Reading an antibody interface with thiosulfate sulfurtransferase

The target, thiosulfate sulfurtransferase from Magnetococcales: MLPASPHSPSNPDLHHLTAVEAYAVVQDEQVMFIDIRTEMEHYYVGHPIGVYNVPWQDYPDFAINPDFLSEVEELAQRNQHIVLICRSGHRSIDAGNFLIQHGFQRVSHVTEGFEGDKNEKHQRGLINGWRQRGLPWMQC

The starting antibody Fv: VH: EVQLVQSGAEVKKPGASVKVSCKASGYTFTDNISHWVRQAPGQGLEWIGGIVTTIDHTIYRRKFQGRVTMTADTSTSTVYMELSSLRSEDTAVYYCARGVLHALQYWGQGTLVTVSS VL: DVQVTQSPSSLSASVGDRVTITCRSSQSLSLPNGPTFLSWYLHKPGKAPQLLIYEASKRASGVPDRFSGSGSGTDFTLTISSLQPEDFATYYCMQNLIMLSTFGQGTKVEIK

Structure prediction before any mutation:
Amino acid sequence: MLPASPHSPSNPDLHHLTAVEAYAVVQDEQVMFIDIRTEMEHYYVGHPIGVYNVPWQDYPDFAINPDFLSEVEELAQRNQHIVLICRSGHRSIDAGNFLIQHGFQRVSHVTEGFEGDKNEKHQRGLINGWRQRGLPWMQC
Amino acid sequence: EVQLVQSGAEVKKPGASVKVSCKASGYTFTDNISHWVRQAPGQGLEWIGGIVTTIDHTIYRRKFQGRVTMTADTSTSTVYMELSSLRSEDTAVYYCARGVLHALQYWGQGTLVTVSS
Amino acid sequence: DVQVTQSPSSLSASVGDRVTITCRSSQSLSLPNGPTFLSWYLHKPGKAPQLLIYEASKRASGVPDRFSGSGSGTDFTLTISSLQPEDFATYYCMQNLIMLSTFGQGTKVEIK
């Protein structure tokens, strides 16, 4: 396990990337890009090109995935840079901090998510987000 | 007004290194990505690499891998490109650039690096 | 790597002429649900490059109306509707579909 405490004041903190910055970072083949949304969100709403899906929370209960850690471990080593994306940047904070607590040394998340924040009419995709920025994505 | 101001011209011998700086001023950029592009005499524009200064993540074109290092000093809004093991074909004008959504809208004035024996 | 190829390598034209420059990409720069990742630049000796067109067809701020871009997929065109004396320059297309950005080899426009 990574000894996290010597990292003063820079304990292994979750890194915050804009969607455009994250896109640049994930062009590096050594970086693992993970969509932590549900399979249904990944499939039906769409997802970034080149992303793996490991749900942090899943339907029907939206409970934390008990296999999340082991599934991430199948994709990435503790010293590999992981970039997380969710819908709007909230789930990825919790999942990212969880990975850091379990010894992942370099974890970033997309602050704006895939769909982005809701506007005043409760619509996503009009303010920010991977898709709103025009970054490469696909769906079923 | 956004400005990118680069360090001055350099004359180097083969085998040496050169470090070019690029200082940004003006508007707050929407992202923290800087690019380096060069043009050798009689040649076109060539992208060298880029840096995401938020996390010091670099991506280099393969032909420069191992010879180029890009760094940033966020306290001074300055990015650097260092090219080592210089050869005569590295003689070029080196530009830093920044942009909006994959277009390079802002360019430095260029830095001539001359490599001669 | 994504490669882009420009045509012609050079041309000579008179003030007032319509000039057309083409750019062809080794793979599509237009994703079904995204913008087109192609931009055009003007470059004069001793000066920094200047962005003219982004997303294949959008003029950058301050760029005169005589400059226009068109195309999608793999084939793109920059058009100068009425060439002016200040348009003597070398023009480049660039892809940024992937961050390992690639410039075309350039098109030198000479004024007779």
């Amino acid at each position: 396990m990574l000894p996290a405490s010597p990292h003063s004041p820079s304990n292994p903190d979750l890194h915050h990337l804009t969607a455009v910055e994250a896109y640049a970072v994930v062009q590096d083949e050594q970086v693992m890009f993970i969509d932590i949304r549900t399979e249904m969100e990944h499939y039906y709403v769409g997802h970034p090109i080149g992303v793996y899906n490991v749900p942090w929370q899943d339907y029907p209960d939206f409970a934390i995935n008990p296999d999340f850690l082991s599934e991430v471990e199948e994709l990435a080593q503790r010293n590999q840079h992981i970039v997380l994306i969710c819908r709007s940047g909230h789930r990825s904070i919790d999942a990212g901090n969880f990975l850091i607590q379990h010894g992942f040394q370099r974890v970033s998340h997309v602050t704006e998510g895939f769909e982005g924040d809701k506007n005043e009419k409760h619509q996503r995709g009009l303010i920010n987000g991977w898709r709103q920025r025009g970054l490469p994505w696909m769906q079923c | 007004e956004v400005q990118l101001v680069q360090s001055g011209a350099e004359v180097k011998k083969p085998g040496a290194s050169v470090k070019v700086s690029c200082k940004a001023s003006g508007y707050t950029f929407t992202d923290n990505i800087s690019h380096w592009v060069r043009q050798a005499p009689g040649q076109g524009l060539e992208w060298i690499g880029g840096i995401v200064t938020t996390i010091d993540h670099t991506i280099y074109r393969r032909k420069f891998q191992g010879r180029v290092t890009m760094t940033a000093d966020t306290s001074t809004s300055t990015v650097y490109m260092e090219l080592s093991s210089l050869r005569s074909e590295d003689t070029a004008v080196y530009y830093c650039a920044r942009g909006v959504l994959h277009a390079l809208q802002y360019w430095g004035q260029g830095t001539l690096v001359t490599v001669s024996s | 790597d994504v490669q882009v190829t420009q045509s012609p390598s050079s041309l000579s034209a008179s003030v007032g002429d319509r000039v057309t420059i083409t750019c062809r990409s080794s793979q599509s720069l237009s994703l079904p649900n995204g913008p087109t990742f192609l931009s055009w630049y003007l470059h004069k000796p001793g000066k920094a490059p200047q962005l003219l067109i982004y997303e294949a067809s959008k003029r950058a701020s301050g760029v005169p109306d005589r400059f226009s871009g068109s195309g999608s997929g793999t084939d793109f065109t920059l058009t100068i509707s009425s060439l002016q004396p200040e348009d003597f320059a070398t023009y480049y297309c660039m892809q940024n579909l992937i961050m390992l950005s690639t410039f075309g080899q350039g098109t030198k426009v000479e004024i007779k």

HC and LC mark the antibody's heavy and light chains, and residues without either label belong to the target. Numbering runs sequentially along each chain rather than by an antibody scheme.

The site centres on a helix bearing Val20, Glu21, Tyr23, Ala24, Val25 and Gln27. The HC loops surround Glu21 and reach the strand at His15 and Leu17, while the LC meets both the helix and a loop running from Gly134 to Trp137. All structures here are computer models, and all effects on binding are predicted from them rather than measured. Each trial mutates the template, the best design so far.

Q: What happens when HC T54Y, LC L31Q and LC N33L are made together?

A: The variant underperforms badly in silico. In the template, HC Thr54 hydrogen-bonds to Glu21, LC Leu31 rests on Pro136, and LC Asn33 hydrogen-bonds with Trp137. Leucine's side chain cannot replace an amide's hydrogen bond, but the variant has no reliable pose, and no single mutation can be blamed.

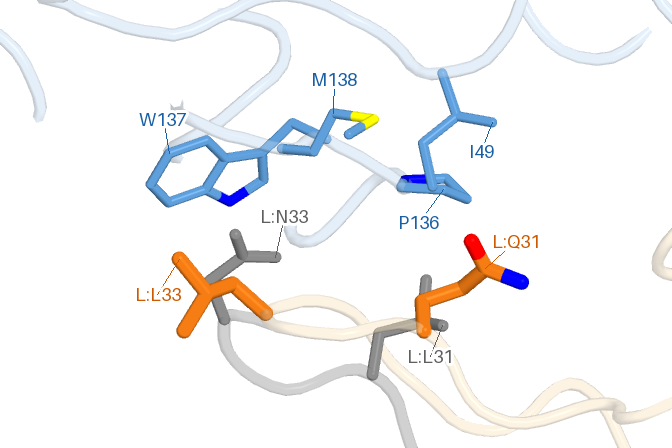
LC N33L and LC L31Q near Pro136 and Trp137, with old side chains gray, new ones orange and target residues blue. The close-ups each come from a single predicted structure, whose polar contacts are dashed; some don't hold up in repeat predictions, and the text doesn't count them.

Q: How does HC V52M fare alone?

A: It underperforms the template in silico by a wide margin. HC Val52 sits against Glu21 and Val25 on the helix, and with methionine the complex cannot be placed confidently. The longer side chain probably lacks room.

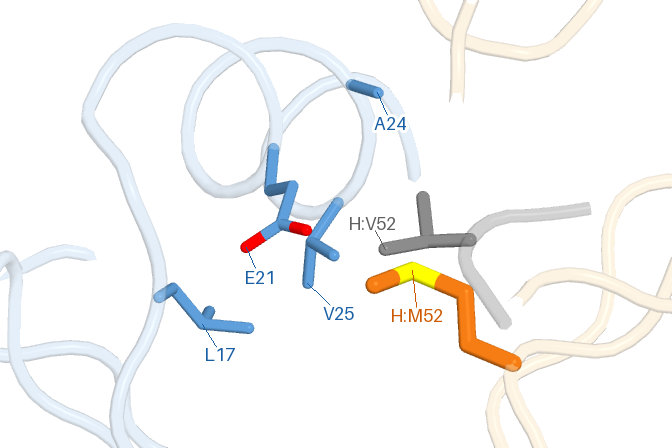
HC V52M beside Leu17, Glu21, Ala24 and Val25.

Q: And HC V52H, at the same position?

A: This too greatly underperforms in silico, with no dependable pose. A polar ring may be a poor substitute for a compact, branched hydrocarbon against Glu21 and Val25.

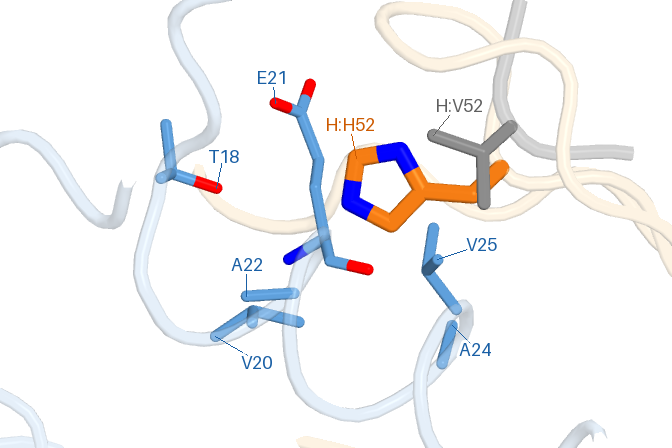
HC V52H laid onto the template's pose, near Glu21, Ala24 and Val25.

Q: What about HC I33W with LC N33V?

A: In silico, the pair underperforms severely. HC Ile33 ordinarily lies against Val20 and Glu21, where tryptophan may be too bulky, and valine lacks the amide that links LC Asn33 to the Trp137 backbone. Either could matter, since the new arrangement is uncertain.

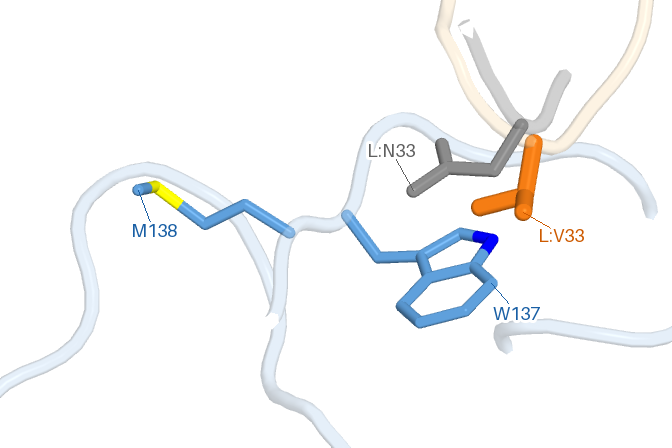
LC N33V laid onto the template's pose, beside Trp137 and Met138.

Q: What does HC D31E do?

A: It performs on a par with the template in silico and is not kept. The longer acid retains the Val20 contact and also reaches Glu21. Elsewhere, HC Asn32 loses a hydrogen bond to Glu21, LC Asn33 loses one to Trp137, and LC Phe37 leaves Pro136, so gains and losses may cancel.

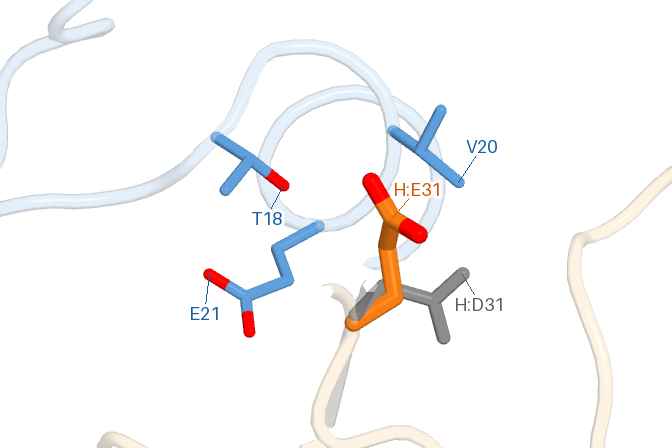
HC D31E with Thr18, Val20 and Glu21.

Q: How do LC P35V and LC M99F fare together?

A: They outperform the template in silico, and both are carried forward. LC Val35 still touches Gly134 and adds a backbone-to-backbone hydrogen bond with it, plausibly because valine has the amide hydrogen that proline lacks. LC Phe99 keeps methionine's contact with Ala24 but gives up Gln27. Nearby, LC Pro32 gains packing against Ile49 and a backbone bond with Trp137, and LC Phe37 meets Tyr23. The credit belongs to the pair.

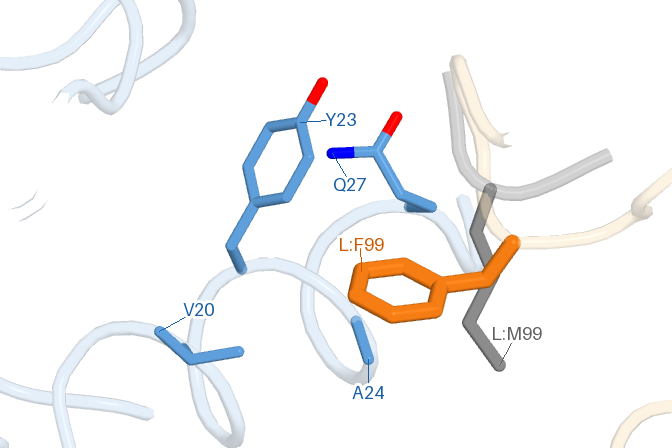
LC M99F among Val20, Tyr23, Ala24 and Gln27.

Q: What follows from HC D31G, HC I33M and HC H102N?

A: The trio underperforms heavily in silico, and no trustworthy pose emerges. In the template, HC Asp31 hydrogen-bonds to Thr18 and joins HC Ile33 against Val20, while HC His102 only grazes Arg133 and Leu135. Glycine removes a negative charge close to Glu21, but any relief may be outweighed by lost bonding and packing.

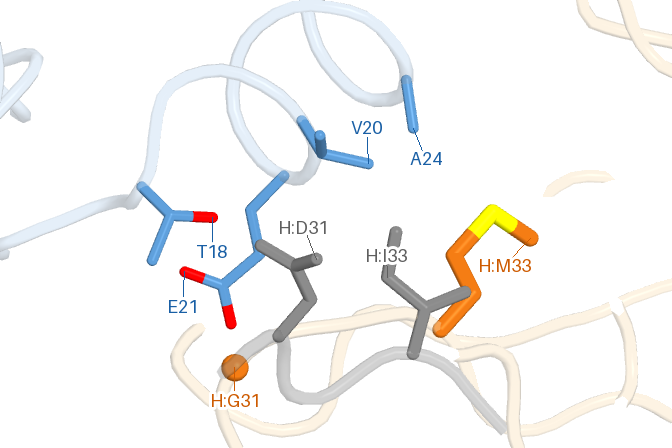
HC D31G and HC I33M near Thr18, Val20 and Glu21.

Q: Suppose the mutations are LC V35A and LC F99Y?

A: That design underperforms in silico by a long way. LC Ala35 loses its hold on Gly134, and LC Tyr99 moves from Ala24 to Gln27 and Glu29. LC Pro32 also lets go of Ile49 and Trp137. Together, two small chemical changes appear to shift how the LC sits.

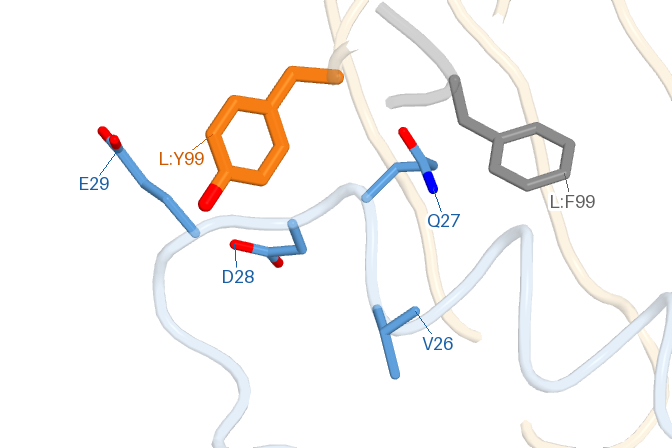
LC F99Y near Gln27 and Glu29, with the template laid onto the new pose.

Q: Where does HC I55M land?

A: It strongly underperforms in silico. Methionine keeps the contacts with His15, Leu17 and Arg106 and trades Val25 for His81. Its neighbour HC Thr54 loses Leu17 and Glu21, and LC Pro32 loses Ile49. A long, flexible chain may seat this loop less well than a branched one.

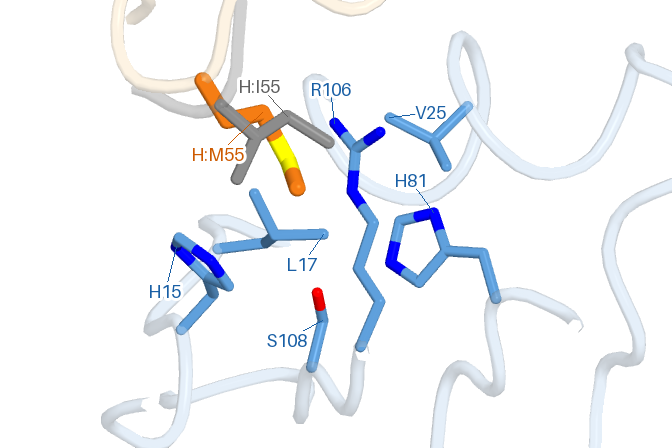
HC I55M with His15, Leu17, Val25, His81 and Arg106.

Q: What is the effect of HC I59F?

A: The variant underperforms sharply in silico. Isoleucine only brushes Ala24, whereas phenylalanine packs against it, yet HC Asp31 loses its bond to Thr18 and HC Thr54 disengages from Leu17 and Glu21. The ring may gain its contact by displacing other parts of the HC.

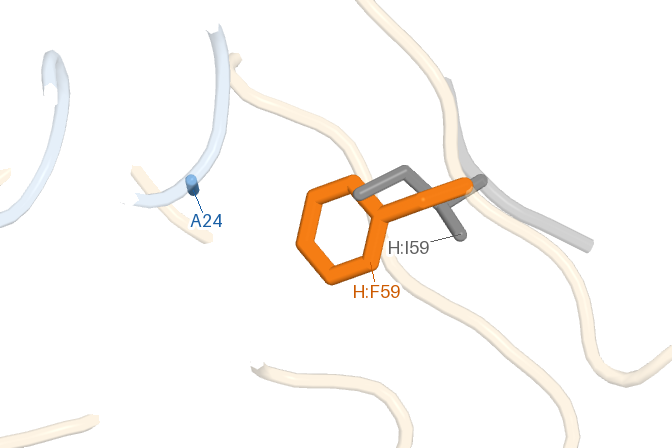
HC I59F beside Ala24.

Q: How about HC H57R, LC V35A and LC L97F?

A: In silico they underperform drastically, leaving the binding geometry unresolved. The template has HC His57 against Val25 and Asp28, LC Val35 on Gly134, and the LC Leu97 backbone bonded to Tyr23. LC V35A has now appeared in two large declines, though never alone.

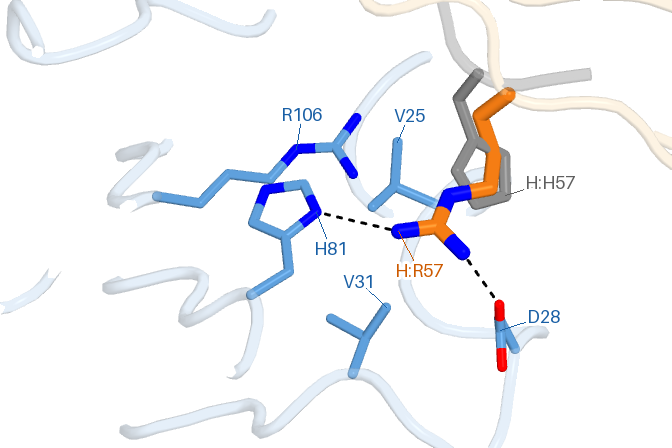
HC H57R near Val25, Asp28 and Arg106.

Q: What does HC T30Y bring?

A: It underperforms in silico. Threonine scarcely reaches Thr18, while tyrosine lies against Thr18, Val20 and Arg133 and hydrogen-bonds to Glu112 and Arg133. Across the interface, however, LC Pro32 loses Ile49 and its backbone bond with Trp137. The local gain seems not to repay that distant cost.

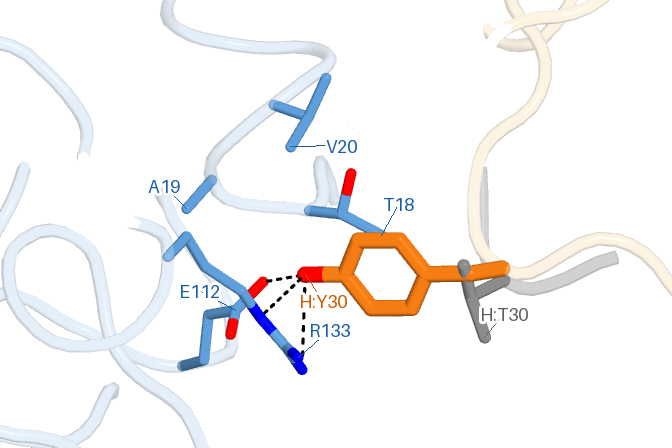
HC T30Y among Thr18, Val20, Glu112 and Arg133.

Q: What comes of adding one methyl group with LC G34A?

A: The result outperforms in silico and becomes the template. Glycine merely skims the loop from Gly134 to Pro136, but alanine settles on Pro136 and may also stiffen its own loop. LC Pro32 gains Met138, HC His102 gains Leu135, and HC Asn32 gains a hydrogen bond to Glu21. HC Thr54 loses its grip on Leu17 and Glu21, so that loss alone is unlikely to explain the earlier declines.

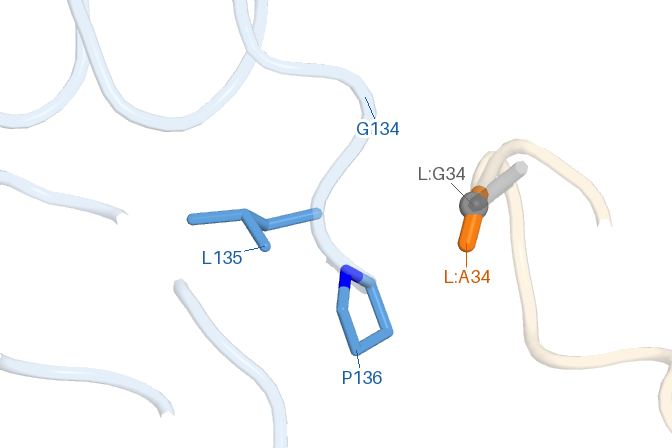
LC G34A beside Gly134, Leu135 and Pro136.

Q: What if HC N32Y and HC I33F accompany LC A34N?

A: This combination underperforms steeply in silico and cannot be modelled in a convincing pose. Aromatic rings replace HC Asn32, which bonds to Glu21, and HC Ile33, which touches Val20 and Glu21, while a polar amide replaces the methyl on Pro136. Crowding is a plausible cause.

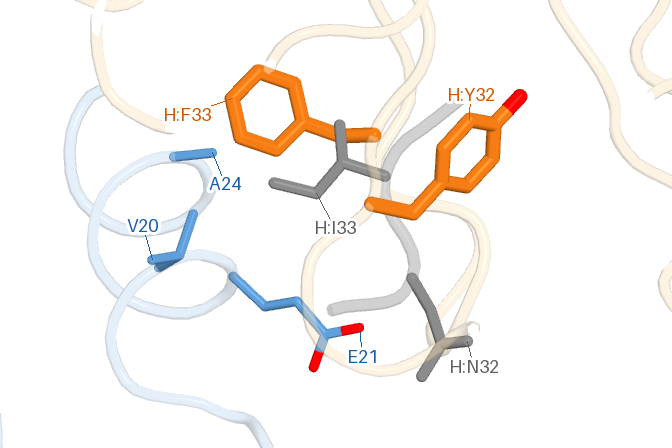
HC I33F and HC N32Y near Val20, Glu21 and Ala24.

Q: How do HC V52I, LC L31Y and LC I98Q compare with the template?

A: They underperform it in silico. HC Ile52 keeps valine's partners, LC Tyr31 adds Ile49 to Pro136, and LC Gln98 stays on Gln27 while its backbone bonds to Tyr23. The cost may lie next door, where HC Ile55 loses Val25 and LC Pro32 loses Ile49 and its Trp137 bond.

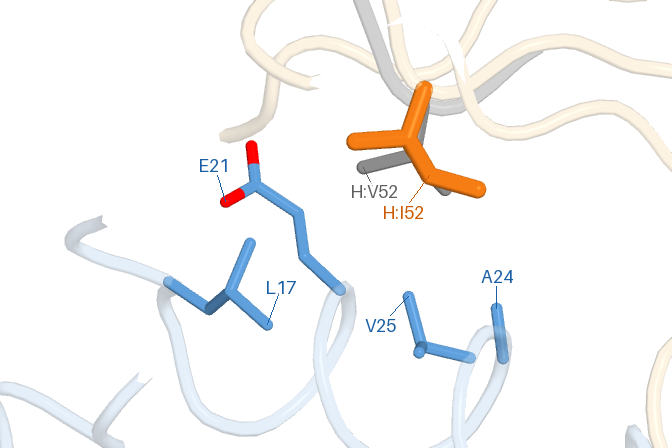
HC V52I with Leu17, Glu21, Ala24 and Val25.

Q: And HC N32V with LC I98L and LC F99K?

A: Here the design underperforms in silico. HC Val32 touches Glu21 without asparagine's hydrogen bonds, LC Leu98 hardly reaches Gln27 where isoleucine packs, and LC Lys99 gives up Ala24. Each mutation thins the contact with the helix, so all may contribute.

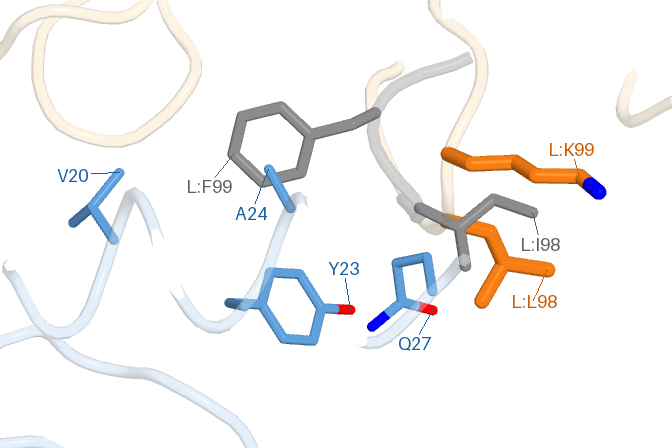
LC F99K and LC I98L near Tyr23, Ala24 and Gln27.

Q: What happens with HC T54K, HC I55V and HC G99Q?

A: The three outperform the template in silico and are kept. Where threonine makes only glancing contact, HC Lys54 forms a salt bridge with Glu21, hydrogen-bonds to the His16 backbone and lies along Leu17. HC Val55 keeps His15, Leu17 and Arg106 and swaps Val25 for His81. Methionine makes the same swap, so the swap itself does not decide the outcome. HC Gln99 just brushes Val20, where glycine has no steady contact, and HC Asn32 loses its side-chain bond to Glu21. The new charge pair is an appealing explanation, but no trial isolates it.

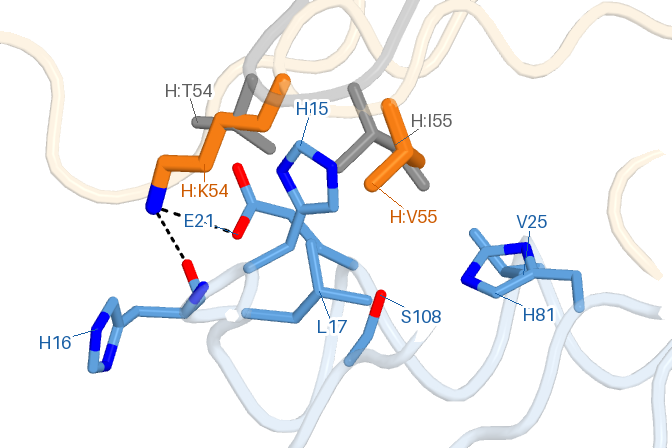
HC I55V and HC T54K among His15, His16, Leu17, Glu21 and His81.

This is the best design overall, and it far outperforms the start in silico. It carries HC T54K, HC I55V, HC G99Q, LC G34A, LC P35V and LC M99F.

Its sequence: VH: EVQLVQSGAEVKKPGASVKVSCKASGYTFTDNISHWVRQAPGQGLEWIGGIVTKVDHTIYRRKFQGRVTMTADTSTSTVYMELSSLRSEDTAVYYCARQVLHALQYWGQGTLVTVSS VL: DVQVTQSPSSLSASVGDRVTITCRSSQSLSLPNAVTFLSWYLHKPGKAPQLLIYEASKRASGVPDRFSGSGSGTDFTLTISSLQPEDFATYYCMQNLIFLSTFGQGTKVEIK

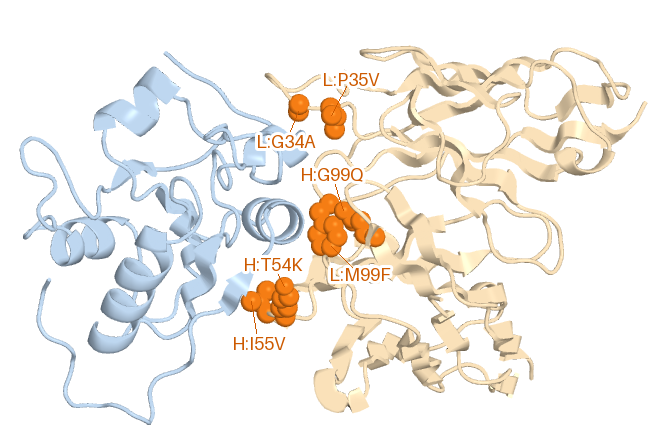
The whole final complex, with the target pale blue, the antibody pale orange and side chains that differ from the start as orange spheres.

What, then, does this target want from a binder? Around Glu21, the predictions favor a long, positive side chain at HC 54 and hydrogen bonding from HC Asn32, with HC Asp31 bonded to nearby Thr18. Compact, branched hydrophobic residues at HC 33, HC 52 and HC 55 cover the helix and adjacent strand. Further along the helix, the favored design sets LC Ile98 on Gln27 and a nonpolar ring at LC 99 on Ala24.

Along the loop from Gly134 to Met138, the predictions favor small nonpolar side chains and close backbone pairing: alanine at LC 34, valine at LC 35, and LC Pro32 and LC Asn33 bonded to Trp137. They disfavor methionine or histidine at HC 52, methionine at HC 55, tyrosine at HC 30 and phenylalanine at HC 59. Above all, they argue against bulk that adds a local contact while loosening the rest of the interface, especially the hold of LC Pro32 on Ile49 and Trp137.